# Nanobody designs against an Actinomycetes CBS domain-containing protein

Target, a CBS domain-containing protein from Actinomycetes: MSAAAPTVAEVMLRRPTRHTADITVGAARAALEESPKFHLLLLVHDGVLVGTLDDGDLAAHADEASPARDLASRDGRTVGPAAPADPVRQDMRTTGIRRLAVVDEGMRLLGLLCLTASGSGFCTDDGVDEMRRARRSD

Starting nanobody (both chains are numbered sequentially, without an antibody scheme): QVQLQESGGGLVQAGGSLRLSCAASGSIIQYYPVTWYRQAPGKQREWVATMKYGEPNKYASSVEGRFTLSRDNAKNTVYLQMNSLKPEDTAVYYCNLELFLRNYWGQGTQVTVSS

Folding the sequences together gives this model.
Amino acid sequence: MSAAAPTVAEVMLRRPTRHTADITVGAARAALEESPKFHLLLLVHDGVLVGTLDDGDLAAHADEASPARDLASRDGRTVGPAAPADPVRQDMRTTGIRRLAVVDEGMRLLGLLCLTASGSGFCTDDGVDEMRRARRSD
Amino acid sequence: QVQLQESGGGLVQAGGSLRLSCAASGSIIQYYPVTWYRQAPGKQREWVATMKYGEPNKYASSVEGRFTLSRDNAKNTVYLQMNSLKPEDTAVYYCNLELFLRNYWGQGTQVTVSS
Repeated sequence: MSAAAPTVAEVMLRRPTRHTADITVGAARAALEESPKFHLLLLVHDGVLVGTLDDGDLAAHADEASPARDLASRDGRTVGPAAPADPVRQDMRTTGIRRLAVVDEGMRLLGLLCLTASGSGFCTDDGVDEMRRARRSD
Repeated sequence: QVQLQESGGGLVQAGGSLRLSCAASGSIIQYYPVTWYRQAPGKQREWVATMKYGEPNKYASSVEGRFTLSRDNAKNTVYLQMNSLKPEDTAVYYCNLELFLRNYWGQGTQVTVSS
């Protein structure tokens, strides 16, 4: 790979929204309803990713008071920071996965890899901040 | 399109060796879990070995010490070196790539170990 080809670490969002690992099914469903349909919930305990959830996971039959982590994928939506970004982008497009948690070998959460709507690039911290401002007064 | 192709199976005498290959296209597989499974006639598919980025290779107890995973990143290929083969290793061997939440399978390659 040439020196111009970025890694996942170089293109990831560094401050993704996180949720407590204790989140209930009901609270997780509510969090996804507040956001666009392709959001990924990151369940974190002491900096370590415990699991990820999307609306497909939460569609399963479960008591709303039960732990959402029981429905979560532990590492099915993760990628390492050293992986080359463009091949990973292509794999995300092929599979239809638009967000990946970026984790080290100890599952410590490092960031979030987020595909743009077109899939031709990755969301940037600046672009995400602009979208948040456009959606609400803050 | 992600595709996997197993090769390297065949007929071998007990005590012999074979090297299976799992060649991939459409994805750079070195960054994702690659697992070998096998299925003997009339039996359930069983886990054989897993190569996962950044972790030591893992093996089923029935093959540990005899089978070795390796890879050639330039060829986008994972290998299963099978030594000291026994008749009970006779099976169709399948390669699986876990790409995020999707599993891709090859068509399988037959290994037959004669006594």

All structures and binding effects here are predictions from modelled interfaces, not measurements.

## 1. N57→P

Replacing N57 in the nanobody's CDR2 with proline leaves predicted affinity essentially unchanged. Neither residue keeps a lasting contact with the target, which probably explains the indifference. The starting nanobody remains the template, the best design so far and the base for the next replacement.

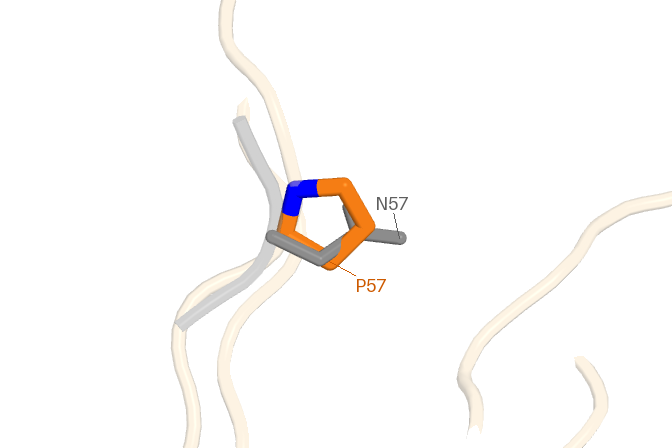
N57→P, with no target residue near enough to draw; close-ups show old side chains in gray, new ones in orange and target residues in blue. Here and below, any dashes link polar atoms that lie close in one sampled model; a bond that most other predictions lack is treated as absent in the text.

## 2. I28→P, L99→M, L101→I, Y104→L

This design comes out behind in the prediction and is not kept. In the template, CDR1 residue I28 rests against target P87. In CDR3, L99 lies against target D91 and T95, L101 meets G76 and R77, and Y104 grazes T94 and T95. The variant has no reliable pose, and the loss cannot be assigned to any one replacement.

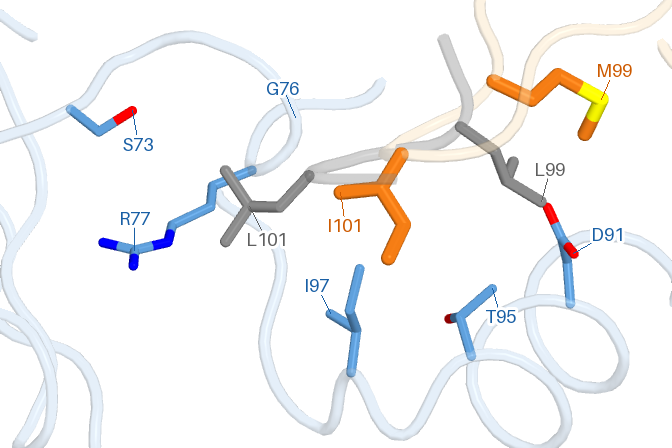
L101→I and L99→M, with target S73, G76, R77, D91, T95 and I97.

## 3. L101→G

With glycine at CDR3 position 101, the modelled interaction gets stronger. Leucine lies against target G76 and R77, whereas glycine only brushes D75, G76 and T78. Elsewhere, binder I28 gains contact with target Q90 and a backbone hydrogen bond to D91, and binder Y31 moves from target A83 to P87. The binder's S27 loses its hydrogen bond to D91, and its K52 loses a salt bridge to D75.

Removing the side chain may let CDR3 settle closer to the target loop, reseating CDR1 as well. This design becomes the template.

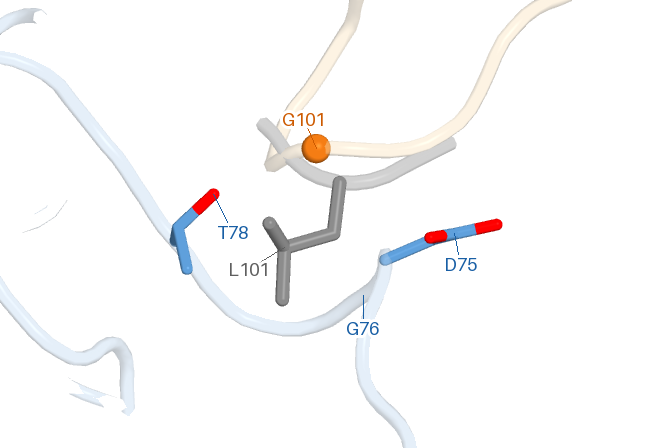
L101→G, with the two binders superimposed beside target D75, G76 and T78.

## 4. I28→P, N57→P, K58→E, L99→I

Predicted affinity decreases sharply, and the template stays. Binder I28 contacts target P87 and Q90 and hydrogen-bonds to D91 through its backbone. L99 only skims D91 and T95, while N57 and K58 in CDR2 have no steady partner. Proline lacks a backbone NH and could disrupt the bond at position 28, but the variant yields no dependable pose and the replacements are not separated.

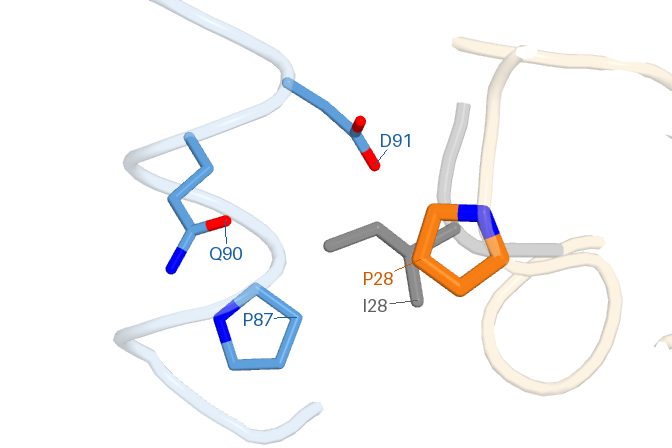
I28→P, with target P87, Q90 and D91.

## 5. L99→I

On its own, L99→I makes the nanobody much less likely to bind, by the model, and is dropped. The leucine's light contact with target D91 and T95 does not explain why a credible pose disappears. Isoleucine branches closer to the backbone and may alter the shape of CDR3. This replacement could by itself account for design 4.

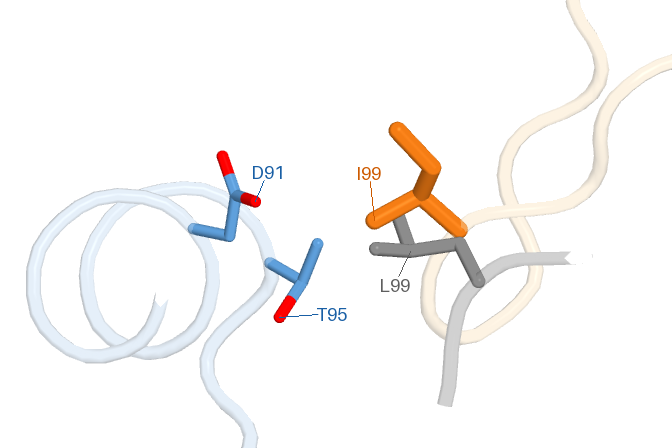
L99→I, with target D91 and T95.

## 6. F100→T

The modelled interaction gets far weaker with threonine at CDR3 position 100. In the template, F100 nestles among target V79, V88, D91, M92, I97 and L100, a largely hydrophobic pocket, while its backbone hydrogen-bonds to the backbone of R77 and T78. Small, polar threonine probably cannot fill that space. No reliable pose emerges, and F100 is retained.

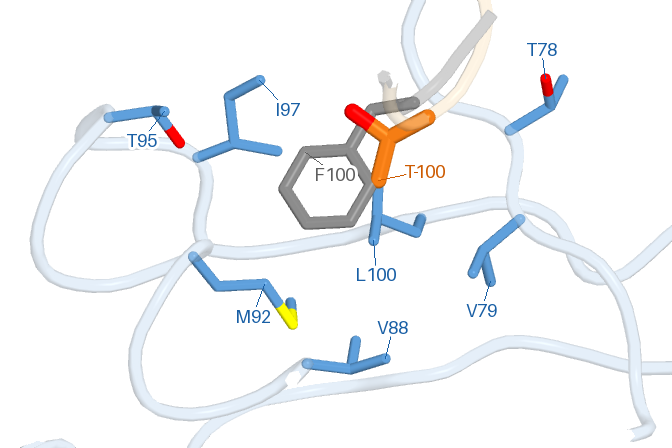
F100→T, overlaid on the template's pose, with target T78, V79, V88, M92, T95, I97 and L100.

## 7. G26→S

Serine at CDR1 position 26 puts the design far behind in the prediction. Glycine makes only glancing contact with target D91 and T94, and the variant cannot be placed with confidence. The contacts do not explain a loss this large. The template keeps G26.

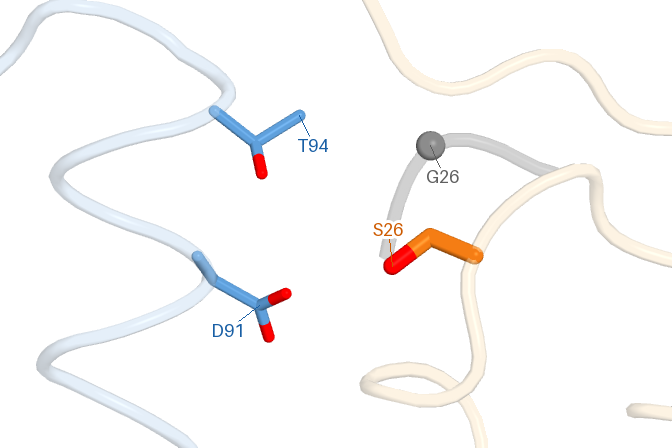
G26→S, overlaid on the template's pose, with target D91 and T94.

## 8. F100→L

Leucine in place of binder F100 greatly decreases predicted affinity and is not carried forward. The phenylalanine's fit among target V88, M92, I97 and L100 gives way to an uncertain pose. Taken with the threonine result, this suggests that hydrophobicity is not enough and that the pocket favors a broad, flat ring.

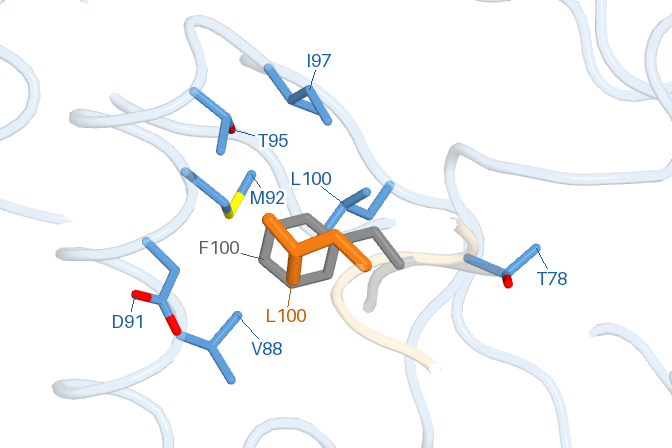
F100→L, with target T78, V88, D91, M92, T95, I97 and L100.

## 9. Y31→A

With alanine at CDR1 position 31, the modelled interaction gets much stronger. Tyrosine contacts target P84 and P87, and alanine keeps only P84. In exchange, binder I28 now presses against target D91, and binder G101 forms a backbone-to-backbone hydrogen bond with target T78. The bulky ring may have been holding the nanobody slightly off the surface, so that trimming it improves the fit of both loops. This design is the new template.

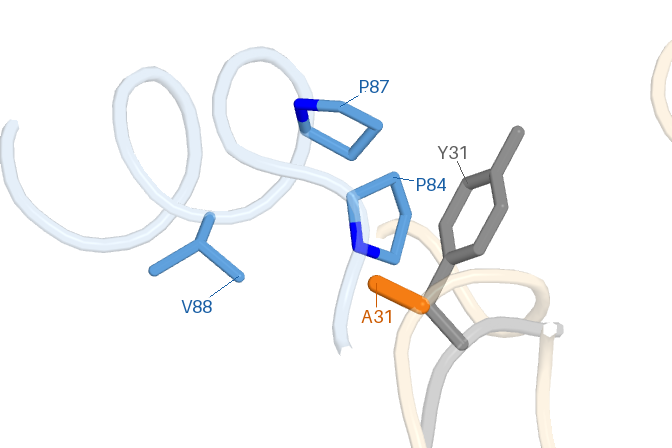
Y31→A, with target P84, P87 and V88.

## 10. Y32→L

Y32→L in CDR1 makes the design much less likely to bind, by the model. Tyrosine lies against V88 and D91 on the target helix and hydrogen-bonds to D91. Leucine merely grazes D91, apparently lacking both the reach and the polar tip for this site. Y32 stays.

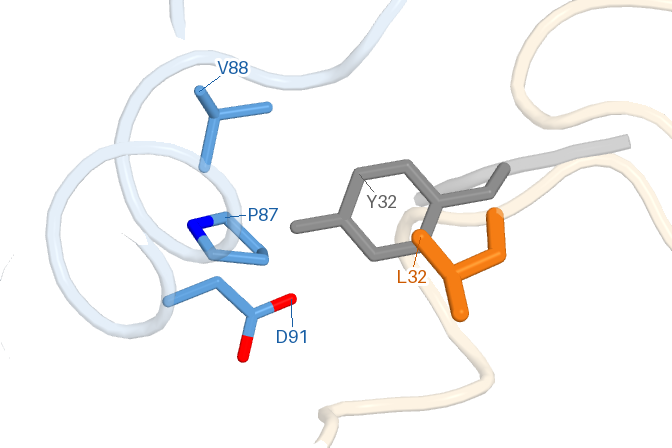
Y32→L, with target P87, V88 and D91.

## 11. A31→Y, Y32→L, Y53→K, G101→Y

This combination falls far behind in the prediction and is set aside. In the template, A31 and CDR2 residue Y53 touch target P84, Y32 engages V88 and D91, and G101 bonds to the T78 backbone. The variant has no trustworthy pose. It reverses design 9 and repeats design 10, so the separate effects of Y53→K and G101→Y are unknown.

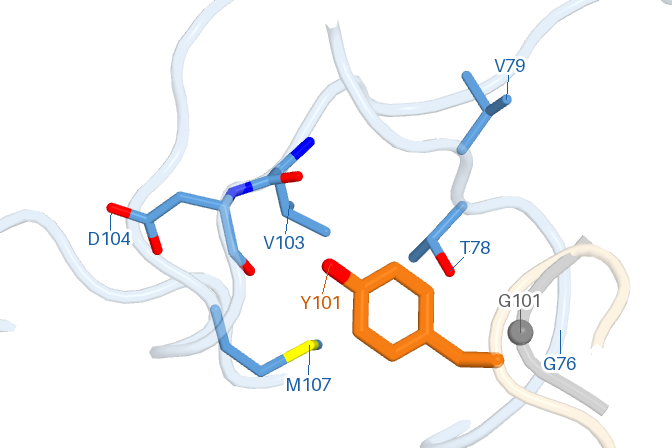
G101→Y, overlaid on the template's pose, with target G76, T78, V79, V103, D104 and M107.

## 12. G26→F, S27→T, Y53→E, L99→S

Predicted affinity decreases, so the template is unchanged. Binder positions 26 and 99 lose their faint contacts with target D91, T27 forms a hydrogen bond to it where serine only brushed it, and E53 touches P84 as tyrosine did. Binder Q30 gains contact with target P87. Binder F100 gains contact and a backbone hydrogen bond with G76 but loses V88.

Glutamate may be a poorer partner for a proline ring than tyrosine is, although no single cause is isolated. A pose survives with phenylalanine at 26, which argues against simple crowding in design 7.

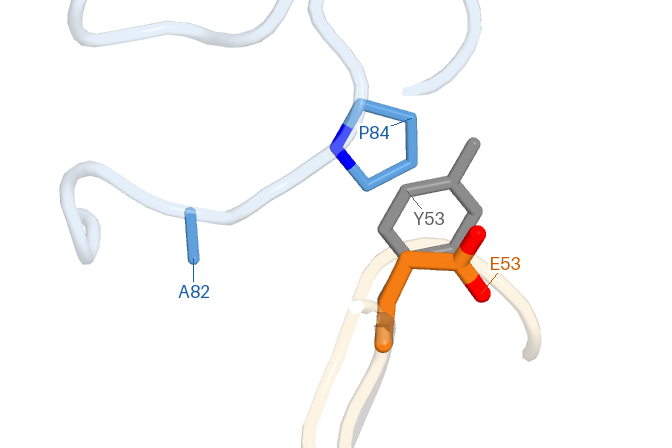
Y53→E, with target A82 and P84.

## 13. Y32→M

The modelled interaction gets much weaker with methionine at binder position 32, and the replacement is dropped. Methionine only skims target V79, V88 and D91, without tyrosine's hydrogen bond. Binder F100 adds a backbone bond to target G76, but I28 loses its side-chain contacts with P87, Q90 and D91. Y32 therefore seems to help hold the rest of CDR1 against the helix.

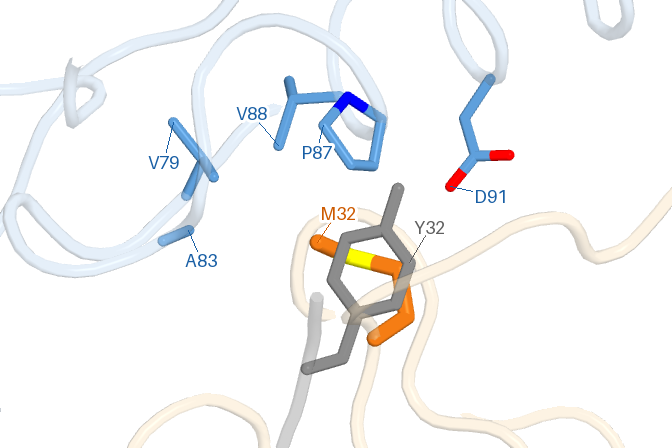
Y32→M, with target V79, A83, P87, V88 and D91.

## 14. Y32→F

Phenylalanine at binder position 32 lowers predicted affinity steeply. The ring still lies against target V88 and D91, but the hydrogen bond goes with the hydroxyl. New hydrogen bonds from binder S27 to D91 and F100 to G76, plus contact between A31 and P87, do not compensate. Binder F100 also loses V88, and G101 loses its bond to T78.

Because only the hydroxyl differs, this is the clearest evidence that its bond to D91 matters. The template keeps tyrosine.

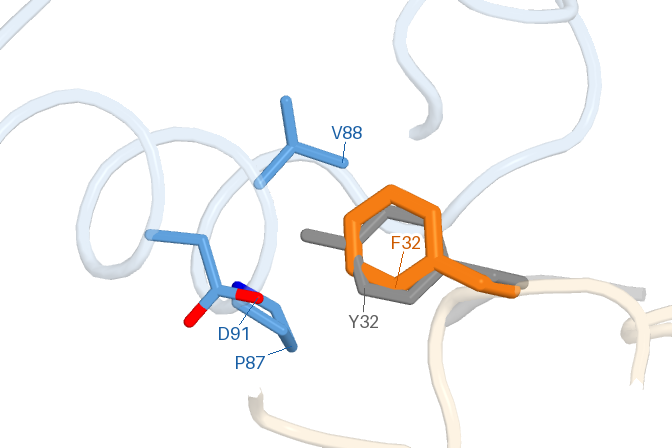
Y32→F, with target P87, V88 and D91.

## 15. G101→N

With asparagine at CDR3 position 101, the nanobody is less likely to bind, by the model. Glycine's backbone bond to target T78 gives way to light touches on R74, D75, G76 and T78, while binder F100 gains contact and a backbone bond with G76. As with leucine, a side chain here seems to hinder close pairing of the two backbones. G101 is retained.

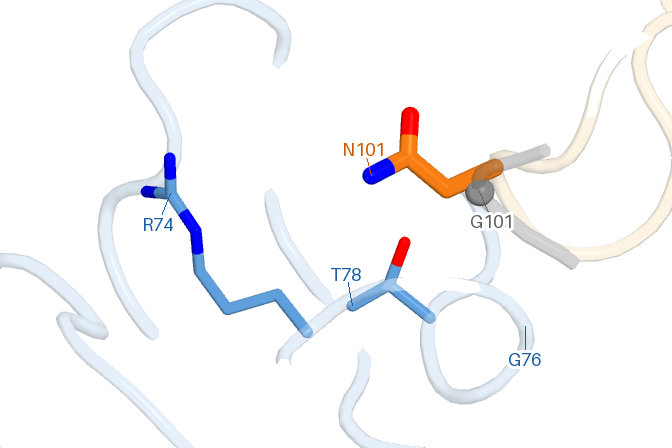
G101→N, with target R74, G76 and T78.

## 16. I28→H, Q30→E, E55→R, R102→L

Predicted affinity increases, and all these replacements enter the template. In CDR1, H28 keeps isoleucine's contacts with target P87, Q90 and D91 and its backbone bond to D91, and adds side-chain hydrogen bonds to Q90 and D91. E30 sits against P87, which glutamine only grazed. In CDR2, E55→R removes a negative charge near target E105, though arginine finds no steady partner. In CDR3, L102 contacts target D75 and G76 as arginine did, and F100 loses contact with V88.

The added hydrogen bonds and reduced repulsion are both plausible contributors, but neither is tested alone.

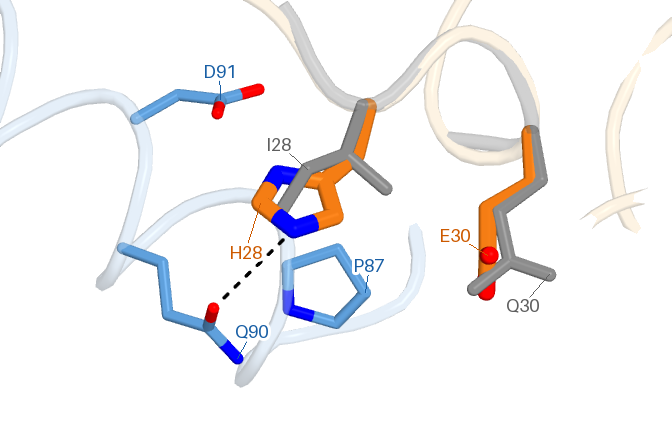
I28→H and Q30→E, with target P87, Q90 and D91.

## 17. H28→N, E30→Q, A31→Y, G101→L

The design comes out far behind in the prediction and is not kept. In the template, H28 bonds to target Q90 and D91, E30 and A31 meet P87 and P84, and G101 pairs with T78. The variant has no dependable pose. Restoring the bulk removed in designs 3 and 9 is a likely cause, though the other replacements may contribute.

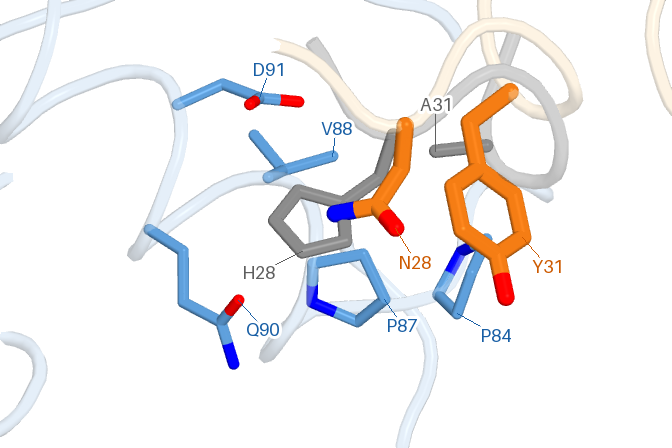
H28→N and A31→Y, with target P84, P87, V88, Q90 and D91.

## 18. Y32→R

Arginine at binder position 32 makes the modelled interaction far weaker, and the template stands. It could in principle form a salt bridge with target D91, yet no reliable pose is found. A flexible, charged chain probably cannot reproduce tyrosine's pairing of a ring against V88 with a hydroxyl at D91.

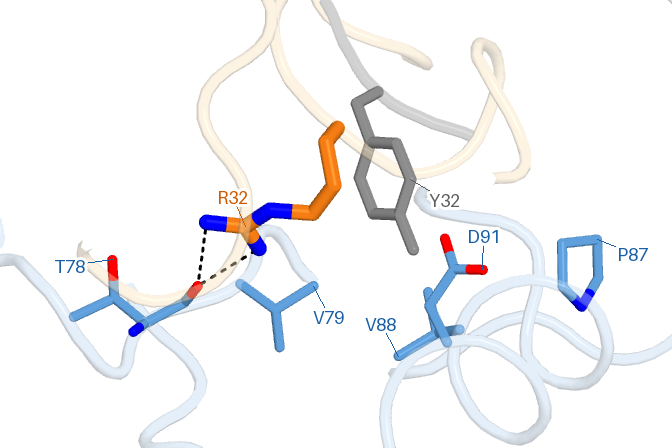
Y32→R, with target T78, V79, P87, V88 and D91.

## The best design and what the target favors

Design 16 is the best overall, with much higher predicted affinity than the start and a confidently modelled interface. It carries I28→H, Q30→E, Y31→A, E55→R, L101→G and R102→L.

Final sequence: QVQLQESGGGLVQAGGSLRLSCAASGSHIEAYPVTWYRQAPGKQREWVATMKYGRPNKYASSVEGRFTLSRDNAKNTVYLQMNSLKPEDTAVYYCNLELFGLNYWGQGTQVTVSS

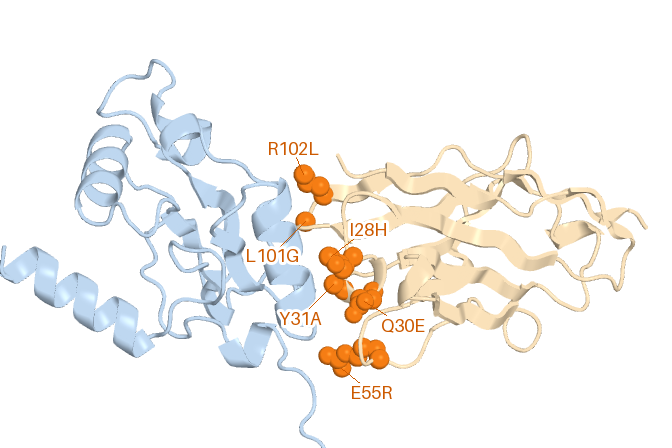
The whole final complex, with the target in pale blue, the nanobody in pale orange and side chains that differ from the start as orange spheres.

The predictions favor two aromatic anchors. Binder F100 fills the pocket at target M92, I97 and L100, where leucine and threonine are poor substitutes. Binder Y32 needs both its ring against target V88 and its hydroxyl at D91. Nearby, H28 offers hydrogen bonds to target Q90 and D91, although its benefit is seen only in combination.

Next to each anchor, the model prefers a small residue. Alanine at 31 suits target P84, and glycine at 101 appears to let CDR3 pair backbone to backbone with target R77 and T78. Around the edge, binder E30, Y53 and L102 cover target P87, P84 and D75–G76 respectively. K52 forms a salt bridge with target E105, so avoiding an acidic residue at nearby position 55 is reasonable, if not separately tested.

The predictions disfavor replacing either anchor or adding bulk at 31 or 101. They also disfavor G26→S and L99→I, which are costly even though those positions hardly meet the target.